# Designing a helical minibinder against UPF0305 protein mru_1245

The surface that the binder covers on mru_1245, a UPF0305 protein from Methanobrevibacter, is mostly helical, with loops at one edge. It mixes leucine, valine, isoleucine and phenylalanine side chains with charged and polar ones. The 71-residue binder starts out lying across it with two helices and their adjoining loops.

Target sequence: MNLCMTTLRMSLAEKRQHLSKLFLEVLKEHSGTISVYDLMSVTAELREDTKYVQDKYREETNAVYVKYFLGRIKNIRDDNNQYDGSIDKDDFIESVATLKSYQEGESKTSKTKFPLIYAIVSLYTTYILEEPIHPVGTPFPGSLKVTQKNGVFYCPVKEANLESPNAVCKMCIAEQLEF

Starting binder: QDPDDDDEERERIRSRLKRFKERIKRQFRIKYPELLDDDDVDDEELRLYEEAFEIYMILFEALWRLRFGEF

Here is the predicted structure of the unmutated complex.
Amino acid sequence: MNLCMTTLRMSLAEKRQHLSKLFLEVLKEHSGTISVYDLMSVTAELREDTKYVQDKYREETNAVYVKYFLGRIKNIRDDNNQYDGSIDKDDFIESVATLKSYQEGESKTSKTKFPLIYAIVSLYTTYILEEPIHPVGTPFPGSLKVTQKNGVFYCPVKEANLESPNAVCKMCIAEQLEF
Amino acid sequence: QDPDDDDEERERIRSRLKRFKERIKRQFRIKYPELLDDDDVDDEELRLYEEAFEIYMILFEALWRLRFGEF
């Protein structure tokens, strides 16, 4: 038995598939630590945090966070697709720093697992799906929304949140929407 | 809240993180056996495996610390 018979050297694409698979496995493992009770606690916290927002905007905000942050935890657990995207180490290290700043901000206000859920979902959308943290079509004030044009994603609020410790826009792949 | 209880909990978290990191290292070695057994892996291929290991370890540690509040 030699290396050529048992290992056949993996192509660069196959090596990227292995890294993406391991990355996704970590996300799936941590998603598995989030119970239905944890999700209910986050939903209650979100309703309390938005109780003074006008009813119309409150319902839209809650629906967006329930749909793509809480609902995506199930999607991550059930994701058995193959991915071969390149993960840039330096970019990833900066994303971890962004999530640390987010965690430090949320630890002052959140009593739930929302910071963990937000981190898992943000990492999944960015590095596995290669999509914006807020999905295309996510509405924002002023009839603005996340859009896609010619393979580039645009977010209405990216520049406004680049320095916020409670926002993950620094790691998001979307560019600023010009309007 | 009792300071001694907080210190004991932090030490338990650190111990769990250390054991979790060792598990991740073993899991990585199982998934990339070429790095352990192959002297003729070229330098570019070796760098790709080393970078994958670093990303994997950073990700595991970051999410573990985030889960337990030790960021």
């Amino acid at each position: 038995m030699n290396l050529c018979m048992t290992t056949l050297r993996m192509s660069l694409a196959e090596k990227r598939q292995h890294l993406s698979k391991l990355f996704l496995e970590v996300l799936k493992e941590h998603s598995g630590t989030i119970s239905v009770y944890d999700l209910m606690s986050v939903t209650a916290e979100l309703r309390e945090d938005t109780k003074y927002v006008q009813d119309k905007y409150r319902e839209e905000t809650n629906a967006v966070y329930v749909k793509y942050f809480l609902g995506r935890i199930k999607n991550i657990r059930d994701d058995n697709n193959q991915y071969d995207g390149s993960i840039d180490k330096d970019d990833f290290i900066e994303s971890v720093a962004t999530l640390k700043s987010y965690q430090e901000g949320e630890s002052k206000t959140s009593k739930t697992k929302f910071p963990l859920i937000y981190a898992i979902v943000s990492l999944y959308t960015t590095y596995i799906l290669e999509e914006p943290i807020h999905p295309v079509g996510t509405p924002f004030p002023g009839s603005l929304k996340v859009t896609q044009k010619n393979g580039v994603f645009y977010c209405p609020v990216k520049e406004a949140n680049l320095e916020s410790p409670n926002a993950v826009c620094k790691m998001c792949i979307a560019e600023q929407l010009e309007f | 809240q009792d300071p001694d209880d907080d210190d004991e909990e932090r030490e338990r978290i650190r111990s769990r993180l250390k054991r979790f990191k060792e598990r991740i290292k073993r899991q990585f070695r199982i998934k990339y056996p070429e790095l352990l057994d192959d002297d003729d892996v070229d330098d570019e291929e070796l760098r790709l495996y080393e970078e994958a290991f670093e990303i994997y370890m950073i990700l595991f540690e970051a999410l573990w610390r985030l889960r337990f509040g030790e960021f």

Nothing here is measured in a laboratory: all structures and outcomes are computed predictions. Each trial alters the baseline, meaning the best design so far, and is compared with it. Changes always refer to binder positions.

## Trial 1: E54→L + Y56→Q

In the binder's second helix, E54 forms a salt bridge with target K89, and Y56 rests against target L22 and V26. In the model, E54→L + Y56→Q seems to diminish affinity, and the baseline stands.

The variant cannot be placed reliably on the target. Losing either the charge pair or the aromatic ring's nonpolar contact could be responsible.

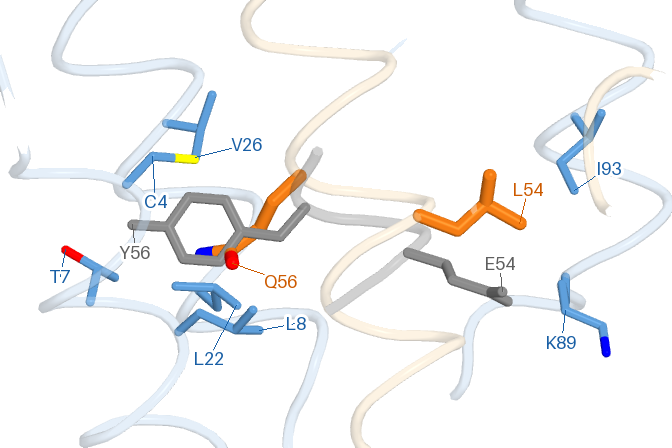
E54→L and Y56→Q with target residues including L22, V26 and K89; in the close-ups, old side chains are gray, new ones orange and target residues blue. These views use one predicted model apiece and draw its polar contacts as dashes; some don't hold up in repeat predictions, and the text doesn't count them.

## Trial 2: A62→F

A62, further along the second helix, only grazes target V96. The predicted grip of the A62→F variant tightens, and it becomes the baseline.

The ring reaches target V96, L99, K100, A119 and L123, probably filling a largely hydrophobic hollow that alanine leaves empty. Binder L63 also gains contact with target I120, while binder F71 lets go of target K100 and Q103.

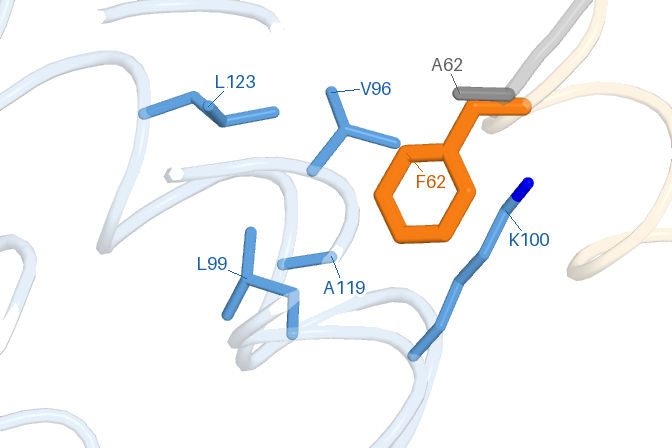
A62→F with target V96, L99, K100, A119 and L123.

## Trial 3: P3→S

P3, at the start of the first helix, has no lasting contact with the target. With P3→S in place, the modelled binder plausibly binds about the same, and the change is not kept.

Serine finds no partner either, as expected for a position away from the interface.

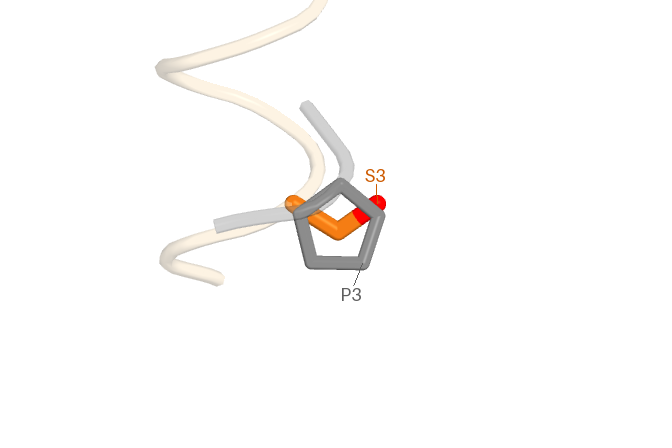
P3→S, with the old binder laid onto the new pose and no target residue near enough to draw.

## Trial 4: Y49→I + I55→L + F62→M

All three positions lie in the second helix. Y49 brushes target K15, I55 sits among target L19, F23, I87, K89 and F92, and F62 occupies the hollow beside target V96. If Y49→I + I55→L + F62→M is introduced, binding is predicted to weaken, so the baseline is retained.

No dependable binding arrangement emerges. Every replacement is hydrophobic, which suggests that side-chain shape matters too, though the loss cannot be assigned to one position.

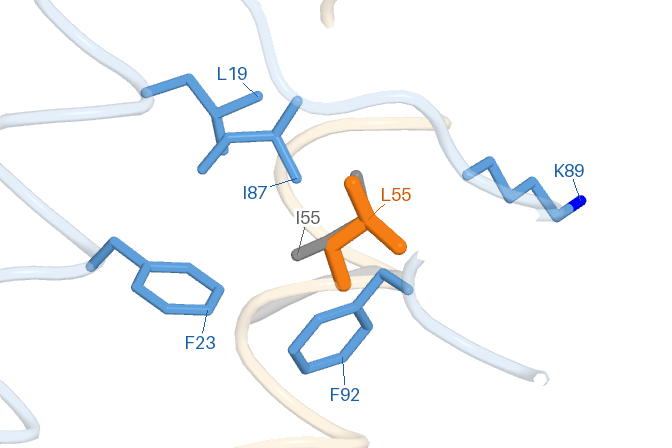
I55→L with target L19, F23, I87, K89 and F92.

## Trial 5: L66→S

L66, near the end of the second helix, leans on target Q103 and L116. In the computational screen, L66→S is predicted to leave binding essentially unchanged, and it is not adopted.

Serine hydrogen-bonds to target Q103, which binder F62 and F71 now also touch, while binder L63 loses target I120. The polar bond may roughly offset the nonpolar contact given up.

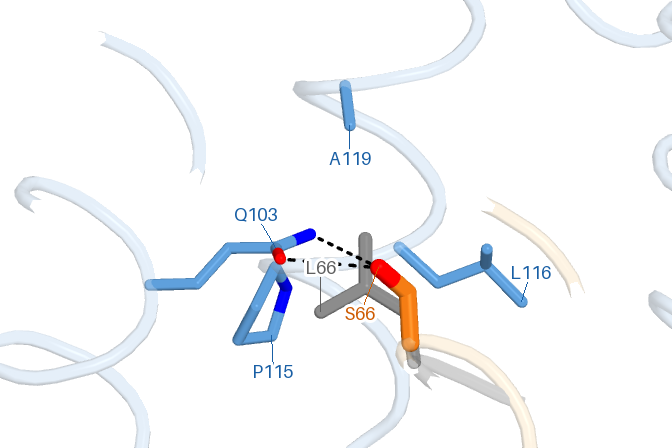
L66→S with target Q103, P115, L116 and A119.

## Trial 6: E34→S

E34, in the loop between the binder's helices, makes only glancing contact with target L8. By prediction, E34→S seems to enhance affinity, and it joins the baseline.

Serine has no steady partner, but binder K31 gains a backbone hydrogen bond with target H18. A smaller, uncharged residue may let this acidic loop settle differently; its own contacts do not explain the gain.

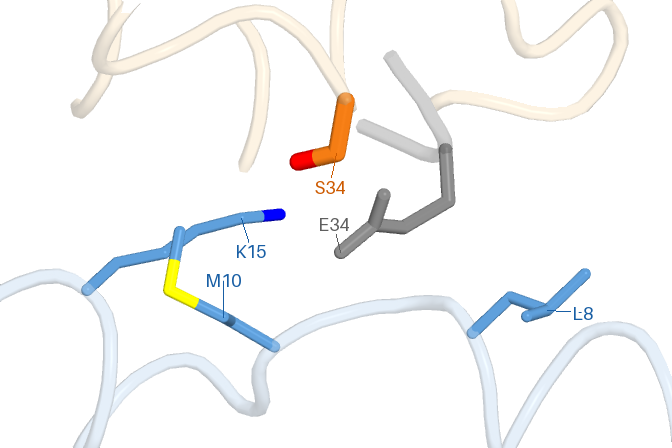
E34→S with target L8, M10 and K15.

## Trial 7: E51→D

E51, in the second helix, lies against target K89. The computed grip of the E51→D variant loosens, so glutamate stays.

Aspartate keeps that contact and even forms a salt bridge with target K89. Elsewhere, binder E45 gains contact with target K15, and the bond between binder K31 and target H18 disappears. The contacts give no clear cause, but an added salt bridge evidently need not improve a design.

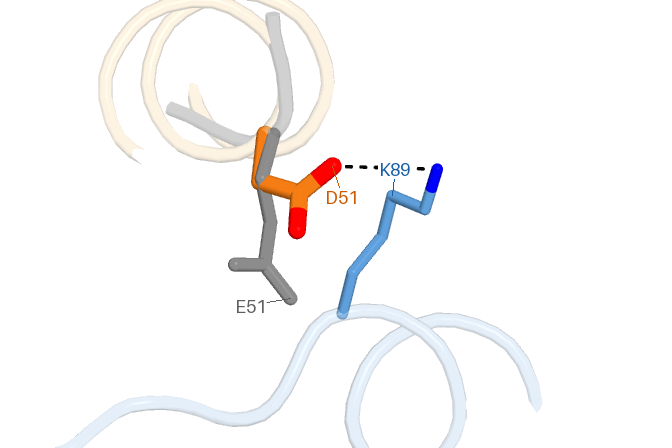
E51→D with target K89.

## Trial 8: D2→N + D37→E + R67→L

D2, near the amino terminus, and D37, in the connecting loop, have no regular target partners. R67, late in the second helix, touches target T33 and L116. With D2→N + D37→E + R67→L in place, the modelled binder plausibly binds better, and all three are carried forward.

Binder N2 and E37 remain unengaged, while leucine keeps arginine's contacts and adds target K113. The first helix also engages differently: binder I13 meets target T33, binder L17 meets target H30, and binder R16 pairs with target E29. Binder F28 and K31 both leave target L22. Removing a positive charge near a target lysine could help, but no change is tested alone.

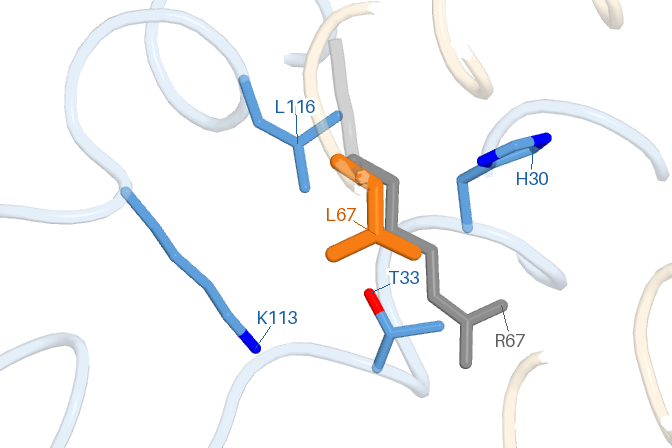
R67→L with target H30, T33, K113 and L116.

## Trial 9: I55→Q

In the current baseline, I55 nestles among target L19, F23, K89 and F92. If I55→Q is introduced, binding is predicted to weaken sharply, and isoleucine is retained.

The model no longer settles on a credible complex. A polar amide is probably a poor match for these leucine and phenylalanine neighbors, where burial would cost it hydrogen bonds to water.

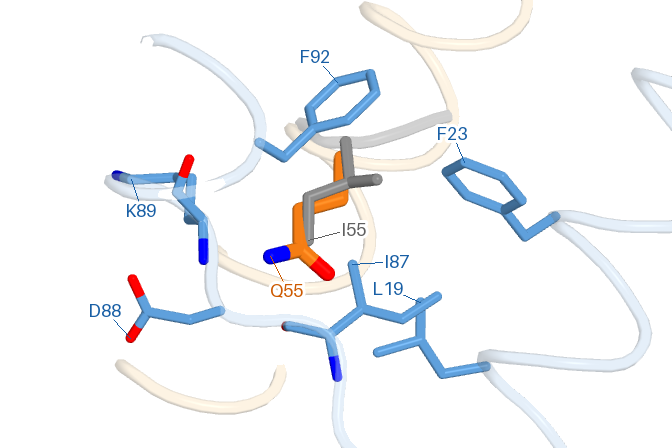
I55→Q, with the variant laid onto the earlier design's pose, beside target residues including L19, F23, K89 and F92.

## Trial 10: K31→M + L66→S

K31, at the end of the first helix, now lacks a steady partner, while L66 touches target Q103, P115 and L116. The screen predicts that K31→M + L66→S strengthens binding, and both enter the baseline.

Methionine makes no consistent contact, while serine hydrogen-bonds to target Q103 and still touches target L116. Binder F28 gains target L19 and L22, and binder L48 gains target L19, as binder I55 loses target L19 and F23. Because L66→S was neutral earlier, methionine may be what helps, but the baseline has also changed since then.

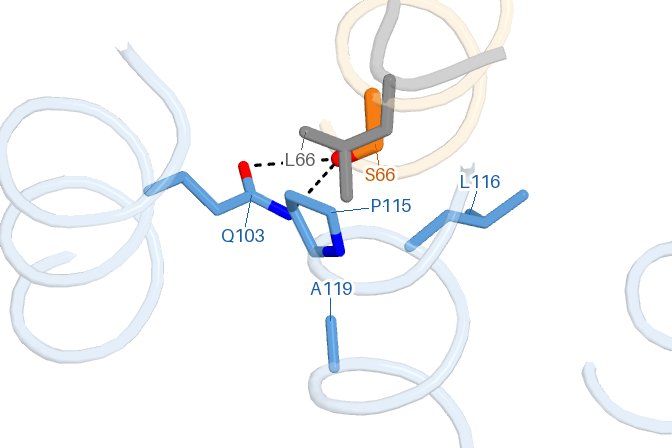
L66→S with target Q103, P115, L116 and A119.

## Trial 11: F20→L + M31→Y + F60→Q

In the first helix, F20 covers target E25, V26 and E29, and M31 has no regular partner. In the second, F60 touches target V26 and H30. F20→L + M31→Y + F60→Q seems to diminish predicted affinity, and none is kept.

Leucine preserves the contacts at position 20, tyrosine just skims target C4, and glutamine keeps target V26 but loses H30. Binder Y56 also loses a hydrogen bond to the backbone of target F23. Thinner nonpolar cover at position 60 is one possible cause among several.

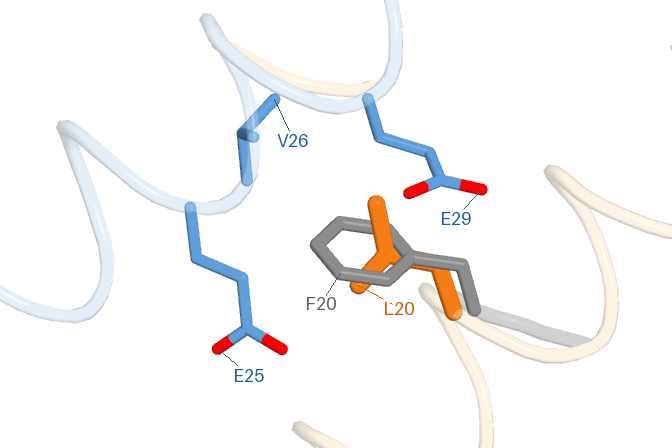
F20→L with target E25, V26 and E29.

## Trial 12: E44→K + E45→D

Early in the second helix, E44 forms a salt bridge with target R16, and E45 forms one with target K15. The predicted grip of the E44→K + E45→D variant neither tightens nor loosens, and the baseline stands.

Lysine makes no lasting contact, while aspartate maintains the bridge to target K15. The lost pair probably contributes little, as is common for charges exposed to water.

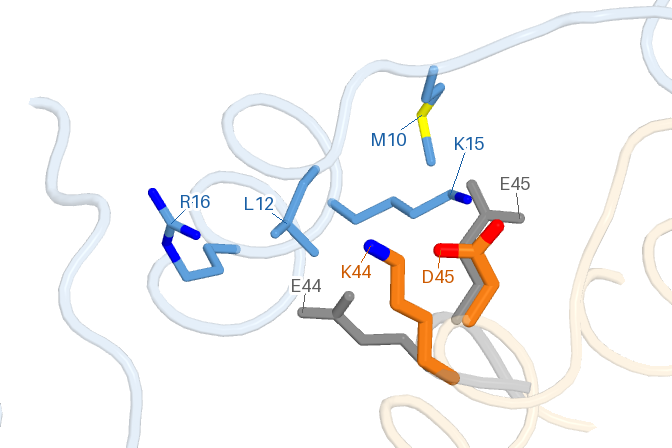
E44→K and E45→D with target M10, L12, K15 and R16.

## Trial 13: R23→Q

R23, in the first helix, has no consistent partner in the baseline. With R23→Q in place, the modelled binder plausibly binds the same, and arginine stays.

Glutamine is equally unengaged, so the positive charge appears dispensable in this design.

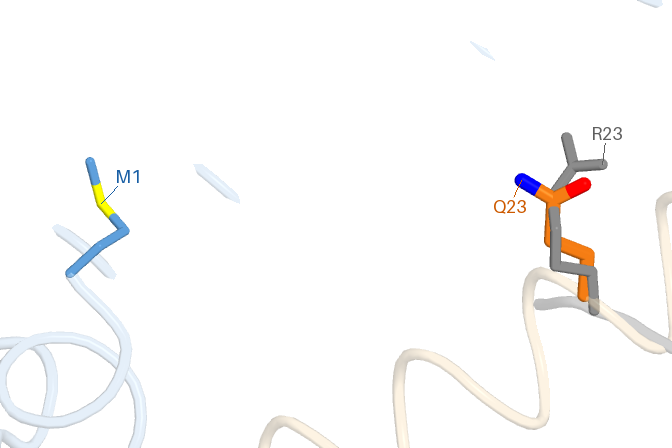
R23→Q with target M1.

## Trial 14: I13→V + Y49→H

I13, in the first helix, touches target T33, and Y49, in the second, lies against target K15 and L19. If I13→V + Y49→H is introduced, binding is expected to stay about the same, and the pair is not adopted.

Valine hardly reaches target T33, and histidine has no steady contact. Binder L48 also loses target L19, and binder D38 its salt bridge with target R9. These interactions appear to be secondary.

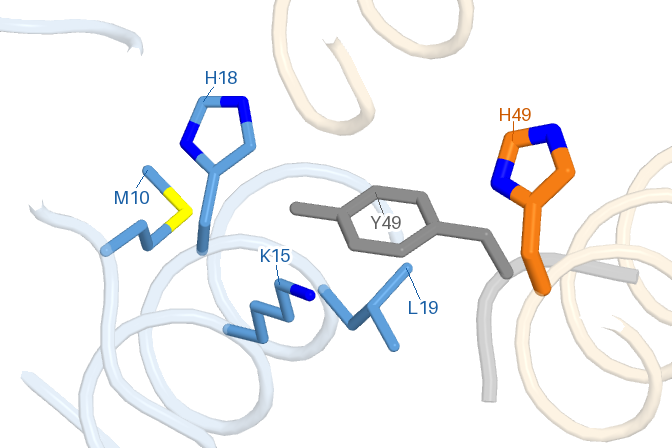
Y49→H with target M10, K15, H18 and L19.

## Trial 15: F20→A + I24→Y

F20 spans target E25, V26 and E29, while I24, one helical turn along, only brushes target L22. The screen predicts that F20→A + I24→Y weakens binding, so the baseline is unchanged.

Alanine loses hold of the target, tyrosine settles against target L22, and the binder shifts position. Binder F28 leaves target L19 and L22, and binder R10 comes close to the like-charged target K113. Removing bulk at one turn and adding it at the next may disturb how the helix sits.

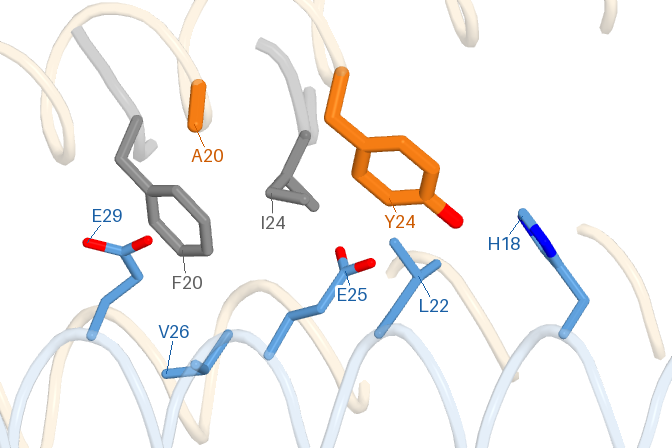
F20→A and I24→Y with target H18, L22, E25, V26 and E29.

## Trial 16: F20→L + A52→Q

F20 again lies over target E25, V26 and E29, and A52, in the second helix, touches target L19. In the model, F20→L + A52→Q seems to enhance affinity, and both changes are kept.

Leucine holds the same contacts. Glutamine still touches target L19 and adds a hydrogen bond to the backbone of target I87. Binder R23 now pairs with target E25, and binder Q27 and M31 reach target L22 and M10, respectively. The new hydrogen bond is a plausible contributor, but F20→L appears in both a losing and a winning combination, and neither change is isolated.

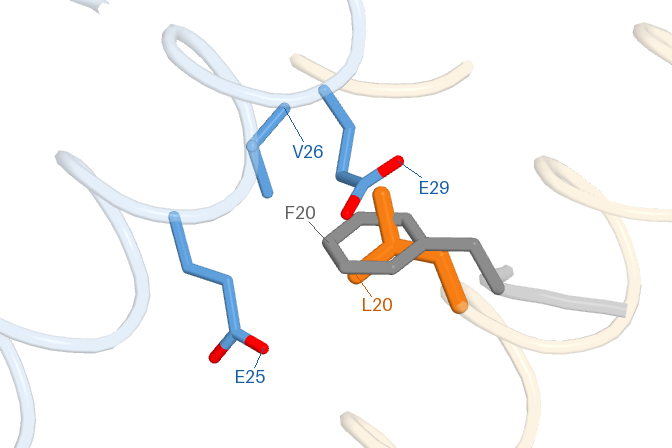
F20→L with target E25, V26 and E29.

## The resulting design

The best design carries D2→N + F20→L + K31→M + E34→S + D37→E + A52→Q + A62→F + L66→S + R67→L. It is predicted to bind far better than the starting binder, with a confidently modelled interface.

Final binder: QNPDDDDEERERIRSRLKRLKERIKRQFRIMYPSLLEDDDVDDEELRLYEEQFEIYMILFEFLWRSLFGEF

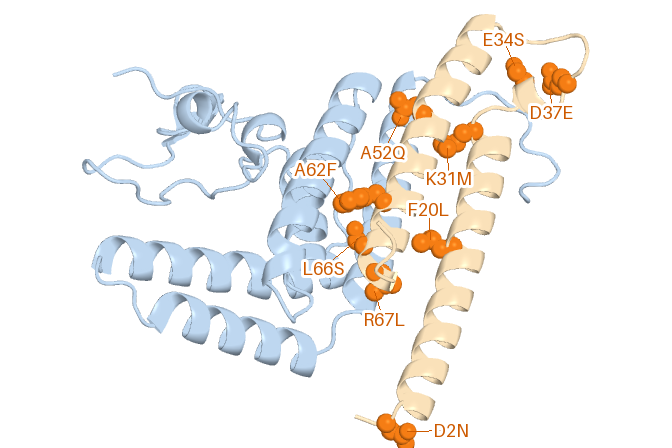
The whole final complex, with the target pale blue, the binder pale orange and the side chains that differ from the start as orange spheres.

## What this target wants from a binder

The predictions favor a hydrophobic second helix, with the clearest evidence at two binder positions. Position 55 suits isoleucine, beside target I87, K89 and F92. Position 62 suits a large nonpolar ring in the hollow around target V96, L99, A119 and L123. Binder Y56, I58 and L59 complete this face against target L19, L22, F23, V26, F92 and I93.

On the first helix, the favored designs keep leucine or phenylalanine at position 20, over target V26, and F28 beside target L19 and L22. Around the edges, the best model has binder E54 paired with target K89, binder E37 and E45 with target R9, and binder R16 with target E29. It also includes hydrogen bonds from binder Q52 and S66, and binder L67 against target L116, all adopted only in combinations. Serine is favored over glutamate at binder position 34, while positions 3 and 23 tolerate the polar replacements tried.

The predictions argue most strongly against glutamine at binder position 55, and also against shortening binder E51 to aspartate. Stripping bulk from binder positions 20, 56 or 60 down to alanine or glutamine, or swapping the hydrophobic anchors for similar residues, looks risky, although that evidence comes only from combined changes.